A phenylalanine sits in a loop beside a helical patch of valine, isoleucine and leucine. This is our site, on a helix-turn-helix transcriptional regulator from Blautia.

Here is the target: MGKSPILKESERRICMILKAARVNAGFSQSQVGKVLQVSKSTVSRWERGETPVDEKTKYKLSILYQVDLEQLEFKNQKEK

And here is the starting nanobody: EVQLVESGGGLVQAGGSLRLSCVASGIISDRKYMAWYRQPPGNERDWVATIVRSHTFYADSVKGRFTVSRDNAKNTLYLQMNSLEPEDTATYYCWDHDRKIWGQGTLVTVSS

The predicted pose of the binder on its target:
Amino acid sequence: MGKSPILKESERRICMILKAARVNAGFSQSQVGKVLQVSKSTVSRWERGETPVDEKTKYKLSILYQVDLEQLEFKNQKEK
Amino acid sequence: EVQLVESGGGLVQAGGSLRLSCVASGIISDRKYMAWYRQPPGNERDWVATIVRSHTFYADSVKGRFTVSRDNAKNTLYLQMNSLEPEDTATYYCWDHDRKIWGQGTLVTVSS
Repeated sequence: MGKSPILKESERRICMILKAARVNAGFSQSQVGKVLQVSKSTVSRWERGETPVDEKTKYKLSILYQVDLEQLEFKNQKEK
Repeated sequence: EVQLVESGGGLVQAGGSLRLSCVASGIISDRKYMAWYRQPPGNERDWVATIVRSHTFYADSVKGRFTVSRDNAKNTLYLQMNSLEPEDTATYYCWDHDRKIWGQGTLVTVSS
């Protein structure tokens, strides 16, 4: 099955950014930090795209926020 | 009107075990996020364990020794505490994340 080079990622894209998923699940950045054993600042940096999120942590976030991993969009990470 | 009532605390020797219970009044079926916290004497309340539906998370200090579970039919959250150490001495609190309510706490004292 050929895939158009212009295929929009819409068929596979997740439209819920990380911050929105956290807020919808009712967590503060501090609460997420406690459960994942990272600082509040690290959670903030994930949400601003300043720190990459490893795959293990993406999975834990999807569980904590009760959103399929494919539905989470990890924001554009800032280039260094 | 929803309340959380912890029980099962007490005095136990180091190396011992206790099982705490947290009974929720009202319907638990929409309580997706439950947690245990503890407050050691003279210290702040610290996170211990979280259960999100069937998934569990633990603080490093209790991992392998404590198990959180729940029985939705009984509206009850459990914390099985094994290999207790004096540092586990604290008042243990149940937390319902969806409703943002705490229980009143149950005291656990671990003697050496």

Nothing here is measured: the structures are predicted, and each change's effect is inferred from how a model rates the interface. Numbering is sequential along each chain, with no antibody scheme. Every candidate changes the binder, working from the best design so far, the parent.

## Candidate 1: R53S/H97S

The predicted verdict on R53S/H97S is greatly reduced binding. In the parent, Arg53 in CDR2 rests against target Gln66, while His97 in CDR3 touches target Phe27 and hydrogen-bonds to the backbone of Ala25 and Gly26. The variant has no reliable pose. Serine may be too short, but we cannot apportion blame.

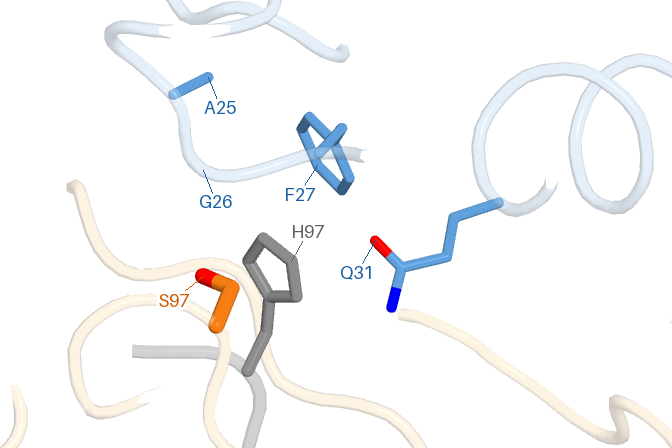
H97S near target Ala25, Gly26 and Phe27, with the old side chain gray, the new one orange and the target blue. Only one of the repeated predictions is pictured each time, with dashes for its possible hydrogen bonds; the text counts only contacts that most of the models share.

## Candidate 2: K32N/V52I

The computed affinity of K32N/V52I comes out about even with the parent, which we keep. Lys32 in CDR1 grazes target Gln66, and asparagine makes no lasting contact. In CDR2, isoleucine meets Gln66 as Val52 does, consistent with their similar branched shapes.

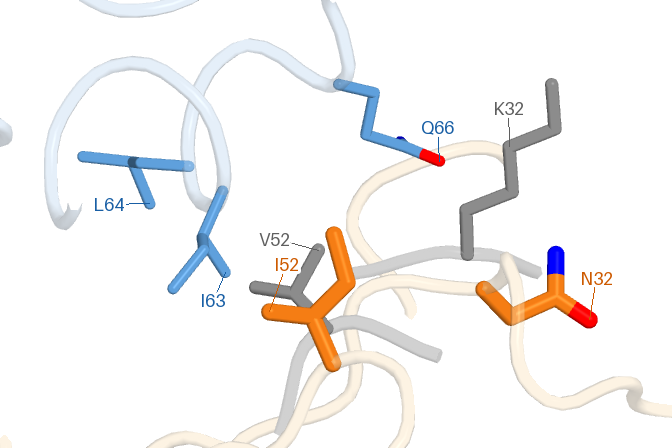
V52I and K32N beside target Ile63, Leu64 and Gln66.

## Candidate 3: Y33H/H97M

The modelled binding outcome for Y33H/H97M is a large loss. The parent's Tyr33, in CDR1, lies against target Phe27 and Leu64. Histidine offers less hydrophobic surface, and methionine cannot reproduce His97's hydrogen bonds. Either could explain why the variant cannot be placed with confidence.

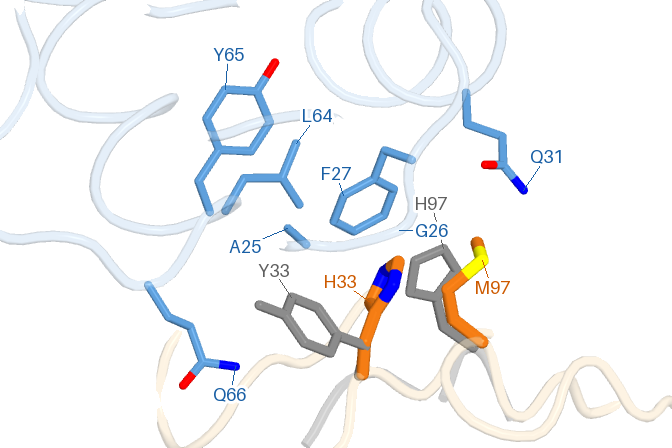
H97M and Y33H, laid onto the parent's pose, near target Gly26, Phe27 and Leu64.

## Candidate 4: Y33L/H97N

With Y33L/H97N in place, the binder is predicted to fall far below the parent. Both rings that meet target Phe27 are gone, and no dependable pose emerges. Leucine is hydrophobic and asparagine can hydrogen-bond, so shape and reach may matter too.

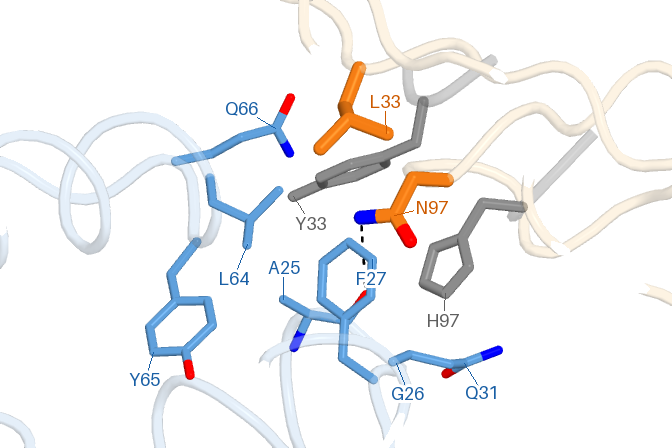
Y33L and H97N near target Ala25, Gly26, Phe27 and Leu64.

## Candidate 5: K32I/V52F

For K32I/V52F, the computed verdict is much weaker binding. Both original residues border target Gln66, and the variant's placement is uncertain. Phenylalanine may crowd valine's space, though the isoleucine could also contribute.

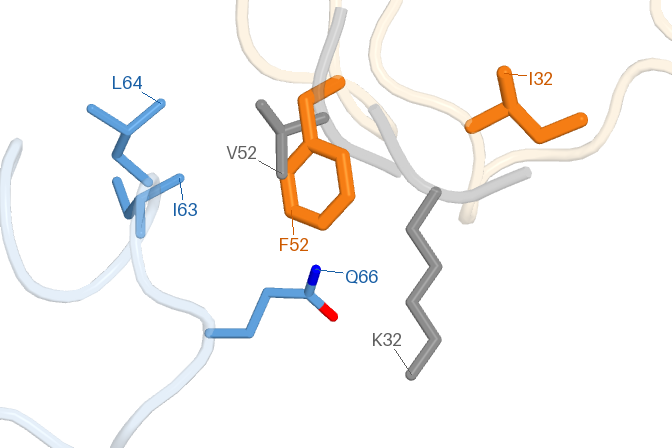
V52F and K32I beside target Ile63, Leu64 and Gln66.

## Candidate 6: K32N

The predicted affinity of K32N alone comes out roughly level, and the parent stays. The light touch on target Gln66 disappears, as does binder Lys100's hydrogen bond to the target Gly26 backbone. Neither seems essential here.

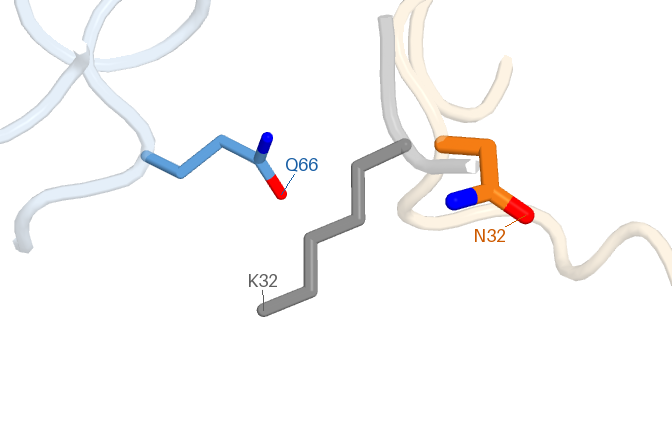
K32N beside target Gln66.

## Candidate 7: Y33G

The expected binding outcome for Y33G is a heavy loss. Glycine removes the side chain covering target Phe27 and Leu64, and no convincing pose remains. Lost hydrophobic contact and a floppier backbone are both plausible causes.

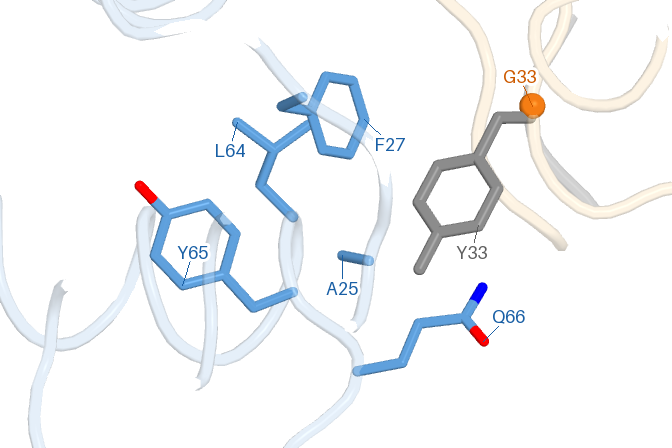
Y33G near target Phe27 and Leu64.

## Candidate 8: V52Y

With V52Y, the modelled binder badly underperforms the parent. Valine nestles against target Gln66, whereas the tyrosine variant finds no trustworthy placement. This single change suggests that an aromatic ring is too bulky here.

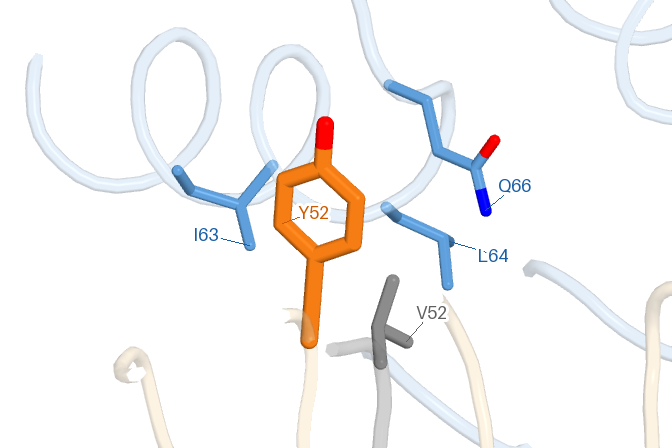
V52Y beside target Ile63, Leu64 and Gln66.

## Candidate 9: D30S/A59V

The predicted verdict on D30S/A59V is improved binding, and this becomes the parent. Position 30 in CDR1 makes no persistent target contact before or after. In CDR2, valine just reaches target Gln37, where alanine has no regular contact. So faint a touch hardly explains the gain, and neither change can claim it alone.

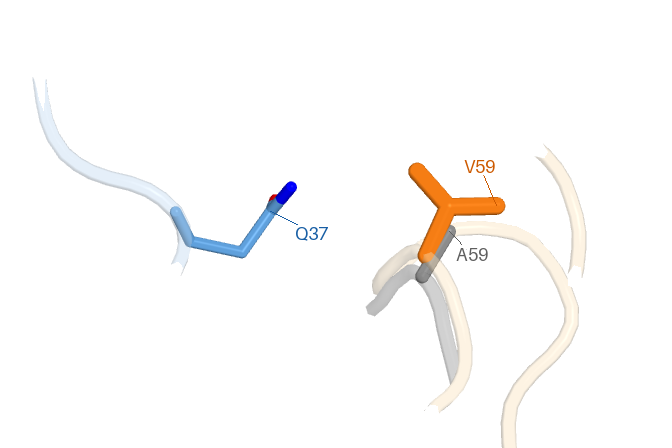
A59V beside target Gln37.

## Candidate 10: V52L

The computed affinity of V52L comes out behind the parent. Leucine keeps valine's contact with target Gln66 and adds Ile63 and Leu64, but binder Arg31 loses its backbone hydrogen bond to Gln66. The longer side chain may nudge CDR1 aside, costing more than the extra contact returns.

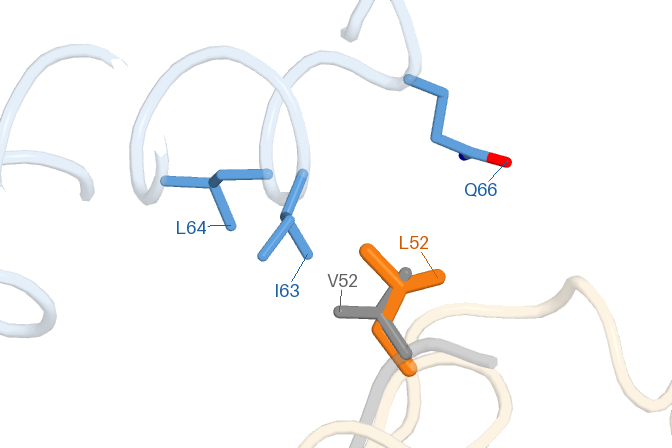
V52L against target Ile63, Leu64 and Gln66.

## Candidate 11: Y33P

The modelled binding outcome for Y33P is a gain, and we carry it forward. Proline keeps tyrosine's contact with target Phe27 but gives up Leu64, and binder Asp46 loses its salt bridge to target Lys34. The contacts don't explain the improvement. Perhaps proline stiffens CDR1 while still offering Phe27 a nonpolar surface, neither of which glycine can do.

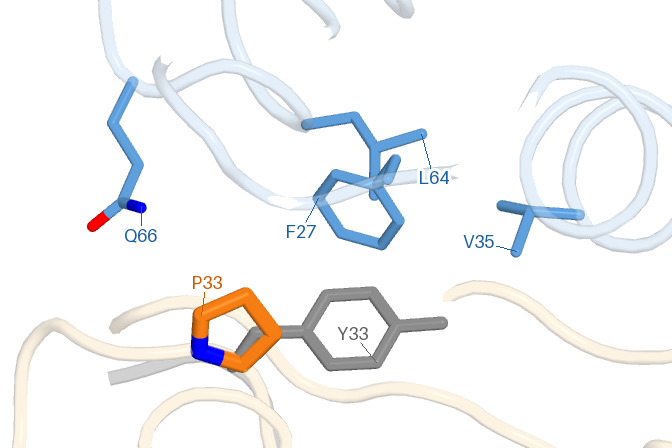
Y33P near target Phe27, Val35 and Leu64.

## Candidate 12: F57I

With F57I in place, predicted binding falls far short of the parent's. Phe57 in CDR2 spans target Val35, Lys60 and Ile63, and with isoleucine the pose becomes unreliable. Hydrophobicity alone seems insufficient; this patch probably needs the broad, flat ring.

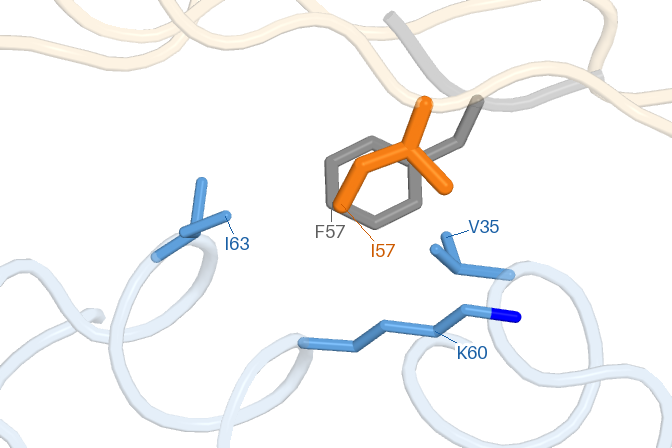
F57I near target Val35, Lys60 and Ile63.

## Candidate 13: K32N/V59K

The computed verdict on K32N/V59K is stronger binding, giving us a new parent. Position 32 stops brushing target Gln66, and Lys59, like valine, only skims target Gln37. Elsewhere, binder Asp46 regains its salt bridge to target Lys34, and binder Phe57 reaches target Leu64, which may explain the gain. K32N alone is neutral on the starting design, but neither change is isolated on this background.

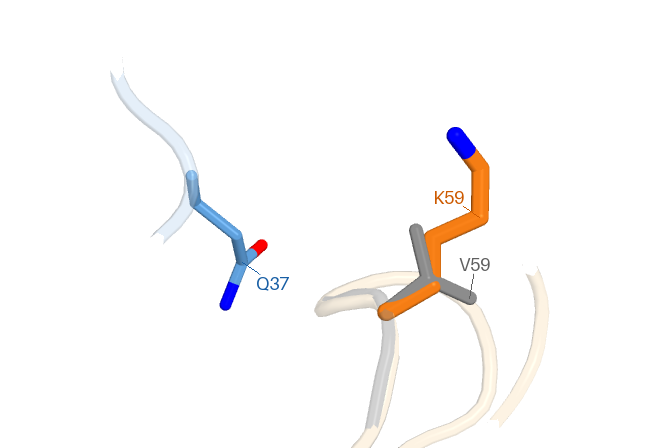
V59K beside target Gln37.

## Candidate 14: P33F

The predicted affinity of P33F comes out far behind. Phenylalanine touches target Phe27, as proline does, and adds Leu64, so the contacts don't account for the drop. Proline's compactness or backbone constraint may be worth more than the added surface.

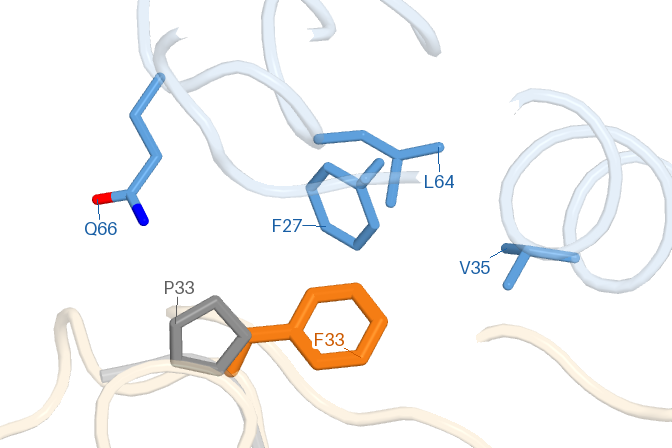
P33F near target Phe27, Val35 and Leu64.

## Candidate 15: P33F/K59A

For P33F/K59A, the expected binding outcome is a large loss. Phenylalanine again meets target Phe27 and Leu64, and alanine grazes target Gln37 as lysine does. Binder Phe57 loses target Leu64, and binder Asp60 loses its backbone hydrogen bond to Gln37. P33F is already very costly alone, so we learn little about K59A.

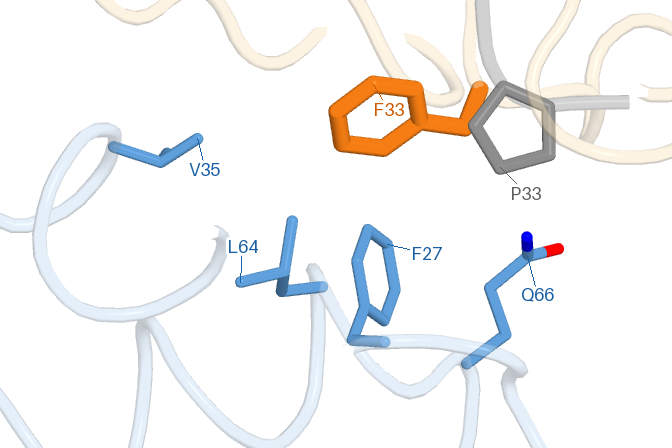
P33F in the double variant, near target Phe27 and Leu64.

## Candidate 16: P33N/W95S

With P33N/W95S, the binder is predicted to trail the parent by a wide margin. Polar asparagine only brushes target Phe27 and Leu64, where proline sits firmly on Phe27. In CDR3, serine drops Trp95's faint contact with target Gln31, and binder Phe57 also loses Leu64. The hydrophobic interface seems to loosen, through either change or both.

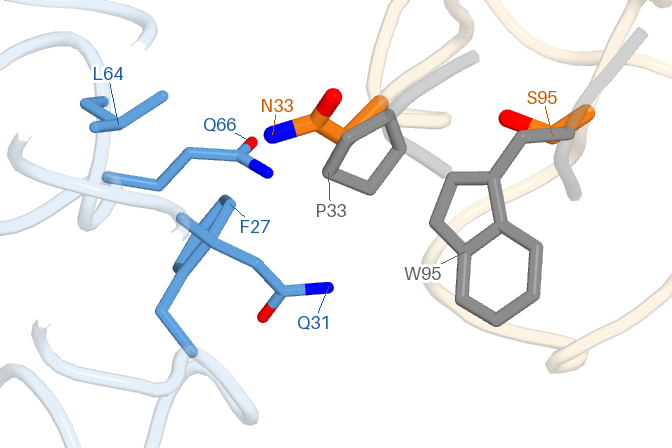
P33N and W95S near target Phe27, Gln31 and Leu64.

## Candidate 17: Y58D

The modelled verdict on Y58D is essentially unchanged binding, so the parent stays. Tyr58 in CDR2 has no stable target contact, whereas Asp58 makes a backbone hydrogen bond to target Gln37. Binder Asp46 loses its salt bridge to target Lys34, and the two effects may cancel.

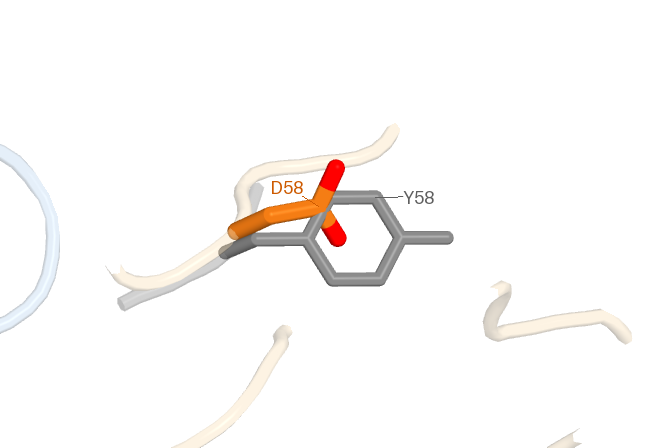
Y58D, with no target residue close enough to be drawn.

## What this target wants

The best design is candidate 13, which carries D30S/K32N/Y33P/A59K. Its interface is confidently modelled, and it is predicted to bind far better than the start.

Here is its sequence: EVQLVESGGGLVQAGGSLRLSCVASGIISSRNPMAWYRQPPGNERDWVATIVRSHTFYKDSVKGRFTVSRDNAKNTLYLQMNSLEPEDTATYYCWDHDRKIWGQGTLVTVSS

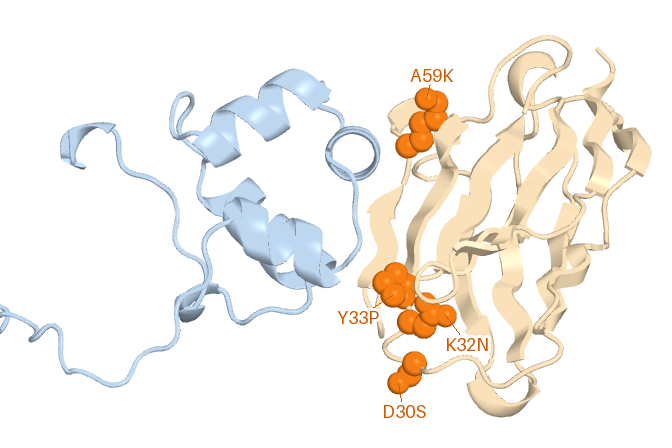
The final complex, with the target pale blue, the binder pale orange and the changed side chains as orange spheres.

The predictions favor a hydrophobic center with particular shapes. Binder Pro33 meets target Phe27, and the ring of binder Phe57 spans target Val35, Lys60, Ile63 and Leu64. Binder position 52 prefers a compact, beta-branched valine or isoleucine against target Gln66. Binder His97 touches Phe27 and hydrogen-bonds to the neighboring loop backbone; it looks worth keeping, although it is never changed alone.

Around that center, binder Trp47 rests on target Lys34 and Val35, and binder His55 on target Ile63. Polar contacts link binder Arg31 and Arg53 to target Gln66, binder Asp46 to target Lys34, binder Asp60 to target Gln37, and binder Lys100 to target Gly26, though none of these binder residues is tested singly.

The predictions argue against leucine or aromatic rings at 52, isoleucine at 57, and glycine or phenylalanine at 33. At both 33 and 52, they favor a compact side chain over a larger one that touches more of the target.